Researcher: A loop proline, met by a cluster of binder leucines, marks this site on our target, a DNA-binding protein. The binder is an antibody Fv, with its heavy chain (HC) and light chain (LC) each numbered sequentially.

The target sequence is: MDDIFKKLSDWIREQIESVTNDIVRLKTEELNATLWTREEVCNKMNLSPTTFDNYYRYDPTFPKELPAKRWKKAEVLAWLNGNY

The starting design is: VH: EVQLQESGPSLVKPSQTLSLTCSVTGDSVTSNAWSWIRKFPGNKLEYMGYITRSGSTTYHPSLKSRISITRDTSKNQYYLQLNSVTTEDTATYYCARLDGRYWGQGTSVTVSS VL: DIVLTQSPATLSVTPGDSVSLSCRASQSIDPALHWYQQKSHESPRLLIKYATILMSGIPSRFSGSGSGTDFTLSINSVETEDFGMYFCQQLWDQPLTFGGGTKLEIK

The predicted pose of the binder on its target:
């Protein structure tokens, strides 16, 4: 009786861990795929577009601008937290 | 007021390691990116590399095999180490904030036997 | 590497003259260019950031202009304290590089 419950419990735990890992992976992929426009970056940084262009946009440590004036959201957030 | 001051030897022998210290006051070494720049005889400037707020480093490709930039947050200092120096490394060395606004006074280093 | 070519190498002028110093890049770097002044026995001083933005504390007789590959530092009515070396620096791509400099000297 206890052995059967242990086997079922272990199987349930493995299913929960698998689903949890899938959710974490999908959320990470979504974050990494999100691109921000200049306006979205400025809004996050609470800056006017002029201030962003004059002090941050071309700073060598700031995330590299992608074609069509886009930035990776994950990189901008990392830079703001001192992790880039 | 942000101030930077270089310190280290003025004479180093060929094949040895050049080690310099930049002492920072008025700002934190973890709040900005910090650079090493050198000026050769003949007024040629070279951007050697920098360390970012996160501690990651970027080096000039010609120096990458022998340069190291590190920091000590408790002393509020950052460092240059240049291995296997030759007479061609004779220069005035500057520490500077990456944005170019604050520079140390510069330290003259001669590599000679 | 992005090469910055400064011209002329030496510019001899009389105080009161207006001058223009050229920095030409081997590829488009607009606006990622800084201008520095370095007087004898001093550290570089940042004059202009990002091609056109005058730094706080720099006299208004200094100005920067240009785009693409061609950039100019202008000094309107040169003063005696302006003599020295002038360098441009690009921040567009690694490695960060400097121009060869222009010496501004008294005629």

Modeller: All the structures and binding effects we discuss are predicted by computation, and none is measured.

Researcher: The first candidate pairs HC T52D with LC I53E. The threonine grazes target T61 and Y84, and the isoleucine rests on target N54. What happens?

Modeller: Computed binding goes down sharply, and no reliable pose emerges. Partly burying new negative charges may be costly, but neither swap can be blamed individually.

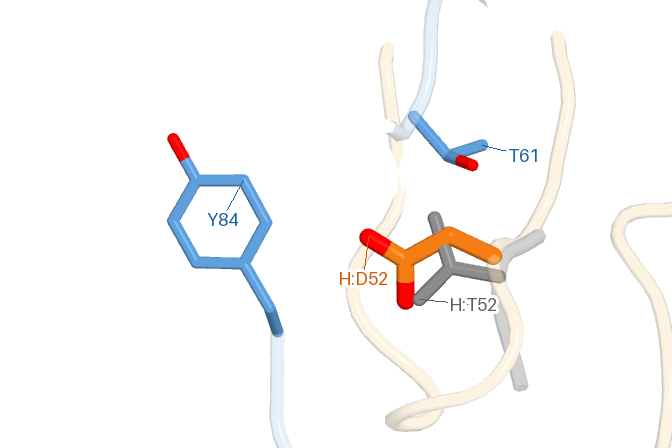
HC T52D is laid onto the earlier pose near target T61 and Y84, with the old side chain gray, the new one orange and target residues blue. Dashes in these pictures mark polar contacts in a single prediction; the text follows the consensus of the predictions, so the two can differ.

Researcher: What about LC A32G? That alanine has no steady contact with the target.

Modeller: It ranks lower than the start, with an uncertain pose. Lost contacts don't explain this, though glycine may loosen the loop.

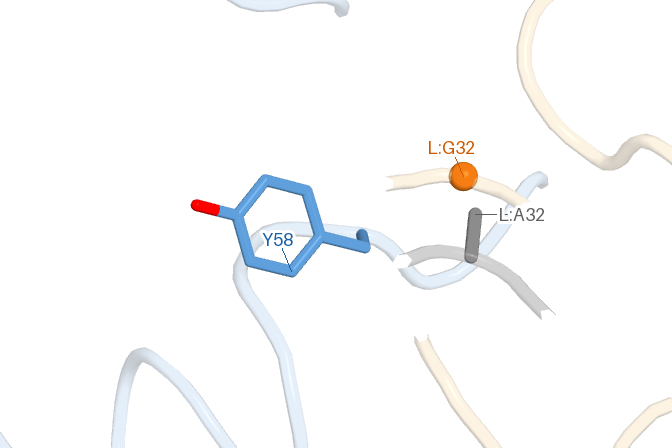
LC A32G is shown beside target Y58.

Researcher: LC D30 has no lasting target contact either. How does D30S do?

Modeller: It ranks about level and is not kept. The serine also finds no steady partner, and a new salt bridge from LC D93 to target K64 brings no net gain.

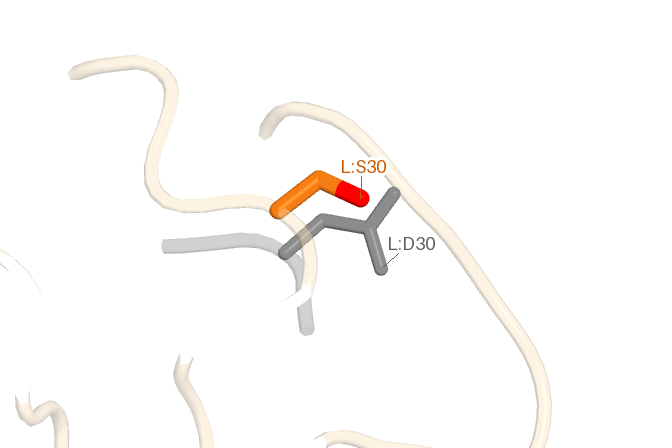
LC D30S is shown with no target residue close enough to draw.

Researcher: HC S54 lies against target N83. What does S54N do?

Modeller: It is predicted to weaken binding. The larger amide may fit less easily, but there is no dependable pose to check that against.

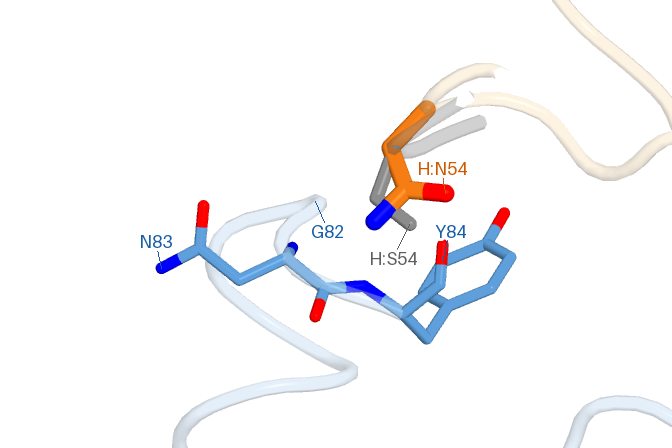
HC S54N is shown with target G82, N83 and Y84.

Researcher: HC R53 leans on target W79 and hydrogen-bonds to its backbone. And R53W?

Modeller: That candidate is inferior by the score, and its placement is unclear. A rigid indole probably cannot reproduce the reach and hydrogen-bond geometry of arginine.

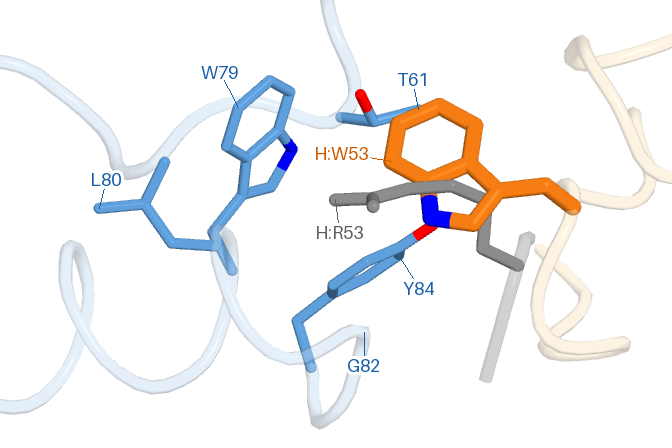
HC R53W is shown among target T61, W79, L80, G82 and Y84.

Researcher: Next, HC T52K comes together with HC S54N. The threonine only brushes target T61 and Y84, while the serine touches target N83.

Modeller: The pair is predicted to bind more tightly and becomes the best design so far. HC K52 lies against target T61 and hydrogen-bonds to the backbone of Y84, while HC N54 just skims target G82, N83 and Y84. Since S54N alone ranks lower, the lysine appears to make the difference, perhaps because its long chain carries a hydrogen-bond donor out to the target's end.

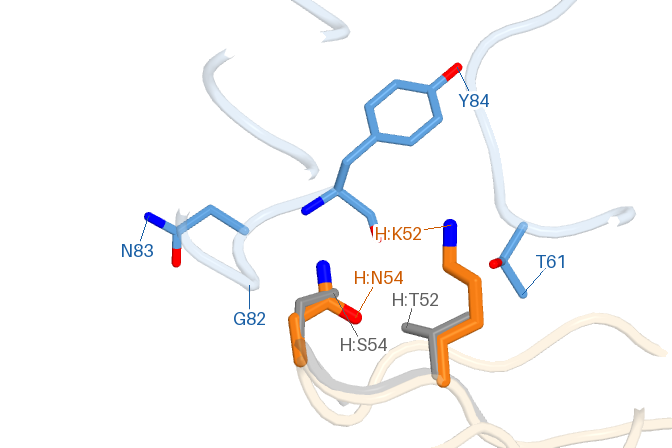
HC T52K and S54N are shown with target T61, G82, N83 and Y84.

Researcher: In that design, LC Y50 contacts target Y58 and hydrogen-bonds to the backbone of target D59. What follows from Y50V?

Modeller: Computed binding hardly moves, so the tyrosine stays. Valine still meets target Y58, and LC A32 joins it. HC N54 gains a hydrogen bond to the backbone of target N83, while HC K52 loses its bond to Y84. The tyrosine's hydrogen bond seems dispensable, or else these shifts offset its loss.

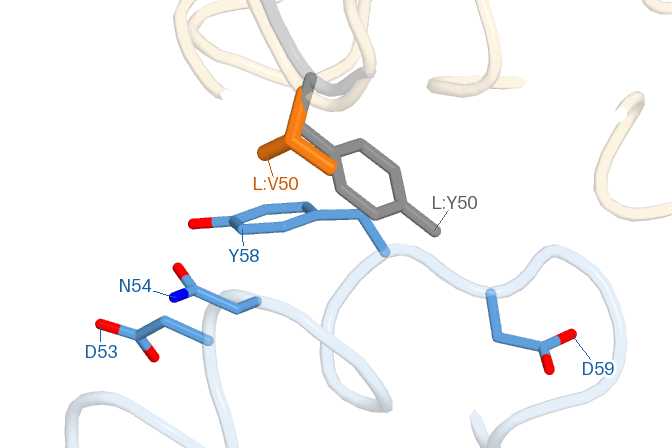
LC Y50V is shown near target D53, N54, Y58 and D59.

Researcher: How about HC R53L, replacing the arginine that touches target W79 and bonds to its backbone?

Modeller: It ranks far lower than the best design so far, without a credible pose. Leucine is shorter and its side chain donates no hydrogen bond, which suggests that nonpolar contact alone is insufficient here.

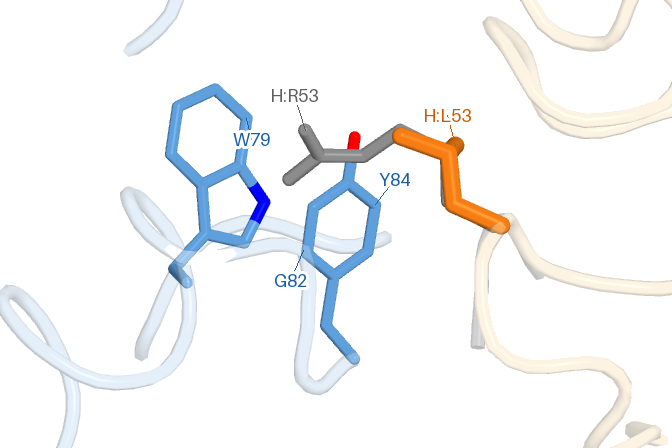
HC R53L is shown with target W79, G82 and Y84.

Researcher: Now HC K52T is combined with LC I29V. The lysine engages target T61 and the Y84 backbone, and the isoleucine has no steady target partner.

Modeller: Computed binding goes down. The threonine rests on target Y84, and HC N54 settles against target G82 and Y84, but the lysine's hydrogen bond and T61 packing are gone. That fits a useful role for lysine, although I29V could contribute to the drop.

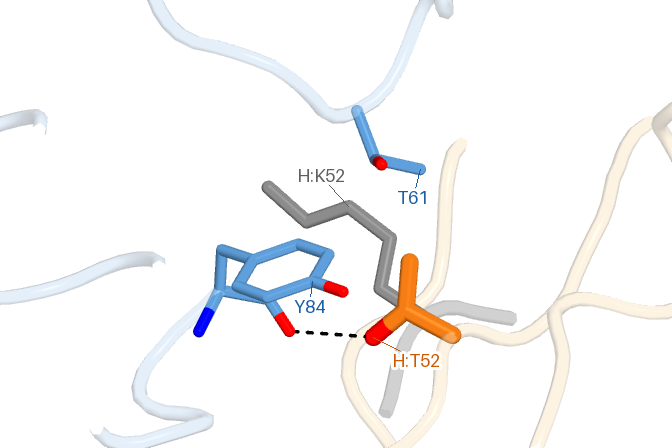
HC K52T is shown beside target T61 and Y84.

Researcher: LC K49, a framework residue, hydrogen-bonds to the backbone of target N54. What does K49V give?

Modeller: The candidate is predicted to bind much more weakly, and its pose is unresolved. Valine has neither the length nor the amine for that bond, so this framework position probably belongs to the working interface.

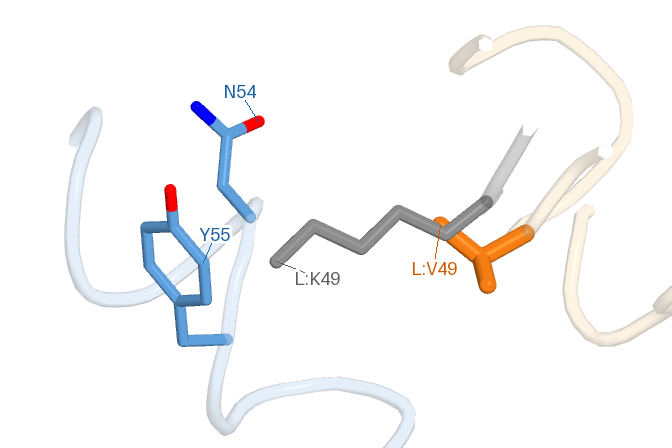
LC K49V is shown with target N54 and Y55.

Researcher: Take HC R53Y with LC W92I. The arginine holds target W79, and the tryptophan's backbone hydrogen-bonds to target K64.

Modeller: Together they are far inferior by the score, with no trustworthy pose. The result agrees with the other replacements of HC R53, but losing the broad tryptophan ring may matter too, and the effects cannot be separated.

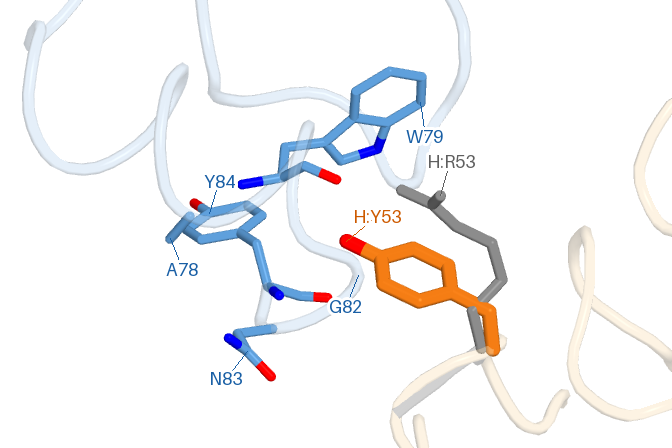
HC R53Y is laid onto the earlier pose near target A78, W79, G82, N83 and Y84.

Researcher: LC L96 sits against the loop proline, target P60. What happens with L96E?

Modeller: Computed binding goes down steeply, leaving no convincing pose. The proline ring is nonpolar and has no backbone NH to donate, so a carboxylate there would likely give up water without gaining a partner.

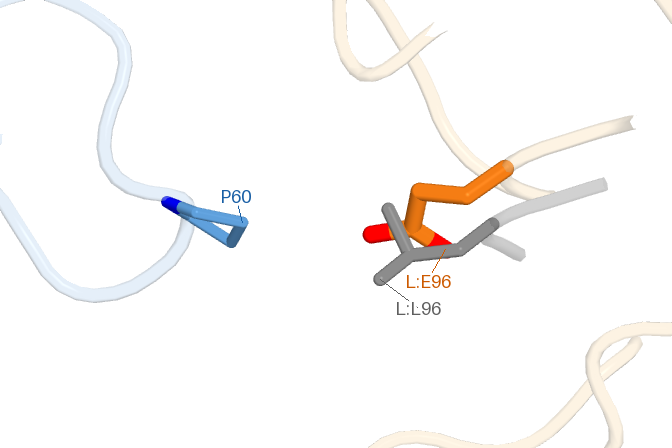
LC L96E is shown next to target P60.

Researcher: LC L91 also presses on target P60. How does L91I compare?

Modeller: It ranks lower. Isoleucine still touches P60, so the contacts don't explain the difference. Branching closer to the backbone may make the fit less comfortable.

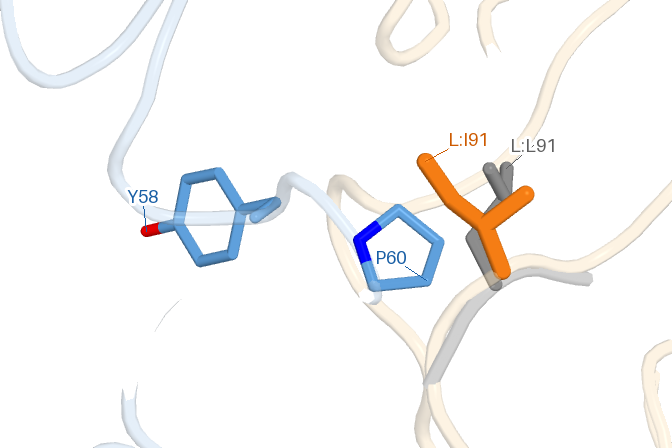
LC L91I is shown with target Y58 and P60.

Researcher: Then comes HC L98F with LC D93N. The leucine contacts target P60, and the aspartate scarcely reaches target K64.

Modeller: This pair is predicted to weaken binding greatly, and no clear pose results. Phenylalanine might crowd the proline, and removing a negative charge near target K64 might also hurt. Neither swap is isolated.

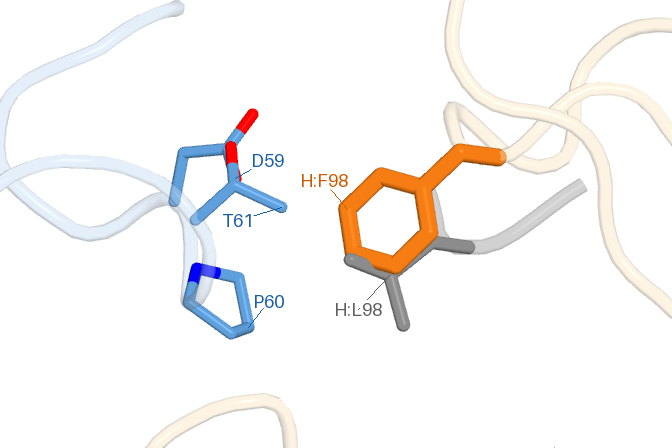
HC L98F is shown near target D59, P60 and T61.

Researcher: LC P31 rests against target Y58. What about P31K?

Modeller: Computed binding goes up, and the swap joins the best design so far. Lysine keeps the Y58 contact. Across the interface, HC R53 leaves target W79 to hydrogen-bond with Y84, and HC K52 trades its Y84 hydrogen bond for packing. Removing the proline may let the loop settle differently, but the local contact alone doesn't explain the gain.

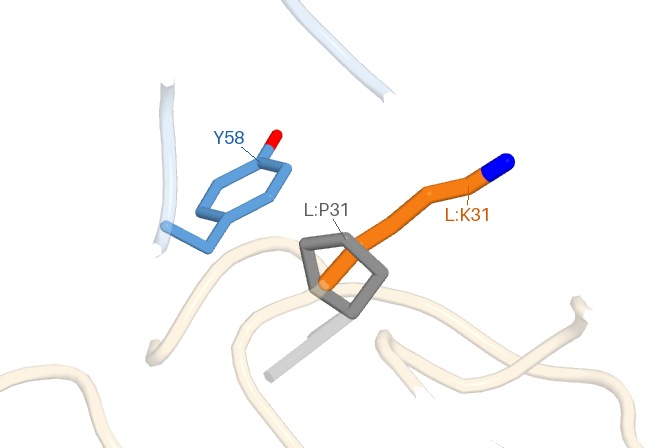
LC P31K is shown beside target Y58.

Researcher: LC D30 now forms a salt bridge with target R57, touches and hydrogen-bonds to Y58, and lies near the like charge of E65. How does D30S fare in this setting?

Modeller: Predicted binding is essentially unchanged, and the aspartate stays. Serine keeps the Y58 interactions, while HC R53 loses its hold on target Y84. Giving up the salt bridge may be balanced by relief from repulsion with target E65.

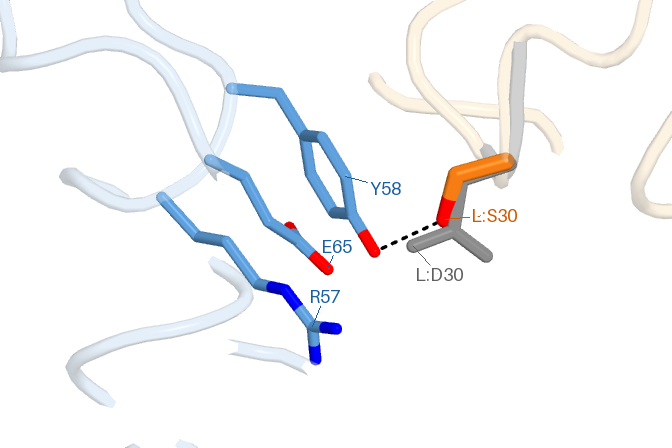
LC D30S is shown with target R57, Y58 and E65.

Researcher: In the best design so far, HC L98 only grazes target P60 and T61. What does L98V do?

Modeller: It is predicted to strengthen binding and is carried forward. Valine sits against target P60, HC Y50 meets target T61, and HC R53 returns from target Y84 to W79, with packing and a bond to its backbone. The smaller side chain plausibly lets the target loop seat more closely.

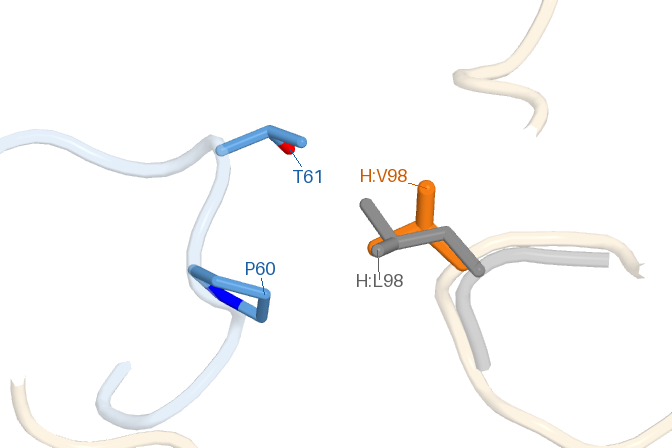
HC L98V is shown with target P60 and T61.

Researcher: And LC L96S, where the leucine still lies on target P60?

Modeller: That ranks far lower. Serine makes no steady target contact. As with glutamate, the likely cost is the loss of nonpolar surface against the proline.

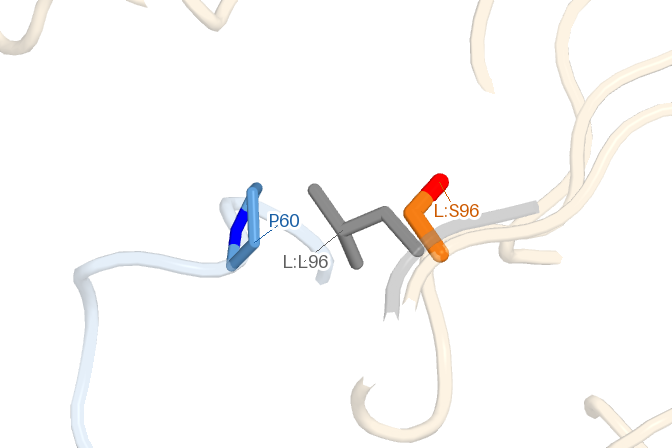
LC L96S is shown next to target P60.

Researcher: Which design comes out best overall?

Modeller: The one carrying HC T52K, S54N and L98V with LC P31K. It ranks far higher than the start, and its predicted interface is moderately confident.

Its sequence is: VH: EVQLQESGPSLVKPSQTLSLTCSVTGDSVTSNAWSWIRKFPGNKLEYMGYIKRNGSTTYHPSLKSRISITRDTSKNQYYLQLNSVTTEDTATYYCARVDGRYWGQGTSVTVSS VL: DIVLTQSPATLSVTPGDSVSLSCRASQSIDKALHWYQQKSHESPRLLIKYATILMSGIPSRFSGSGSGTDFTLSINSVETEDFGMYFCQQLWDQPLTFGGGTKLEIK

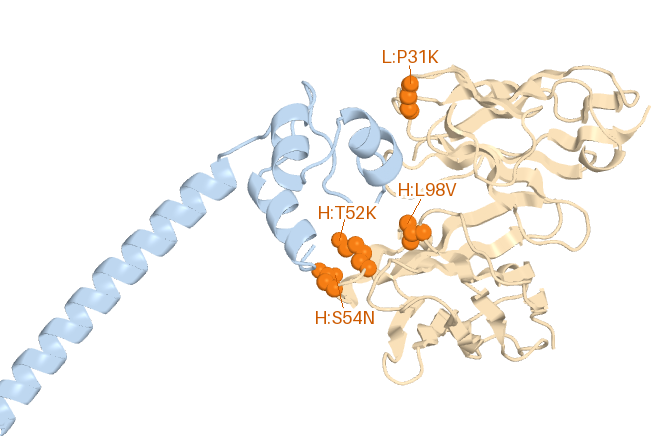
The whole final complex is shown with the target pale blue, the binder pale orange and the side chains that differ from the start as orange spheres.

Researcher: So what does this target want from a binder?

Modeller: The predictions favor a closely fitted aliphatic pocket around target P60, with leucine at LC 91 and 96 and valine at HC 98. Shape seems to count as well as hydrophobicity, since even isoleucine at LC 91 ranks lower.

Around that pocket, they favor long, positively charged side chains. HC R53 reaches the backbone of target W79, LC K49 reaches that of target N54, and HC K52 lies along target T61 and Y84. Target Y58 is surrounded by LC residues, where lysine is preferred over proline at 31, while serine at 30 and valine at 50 are tolerated. HC N54 comes along with K52 and shows no benefit on its own.

The predictions argue against acidic or small polar residues at LC 96, glycine at LC 32, and hydrophobic replacements for HC R53 or LC K49. Acids at HC 52 and LC 53, and phenylalanine at HC 98, also call for caution, though that evidence comes only from paired swaps.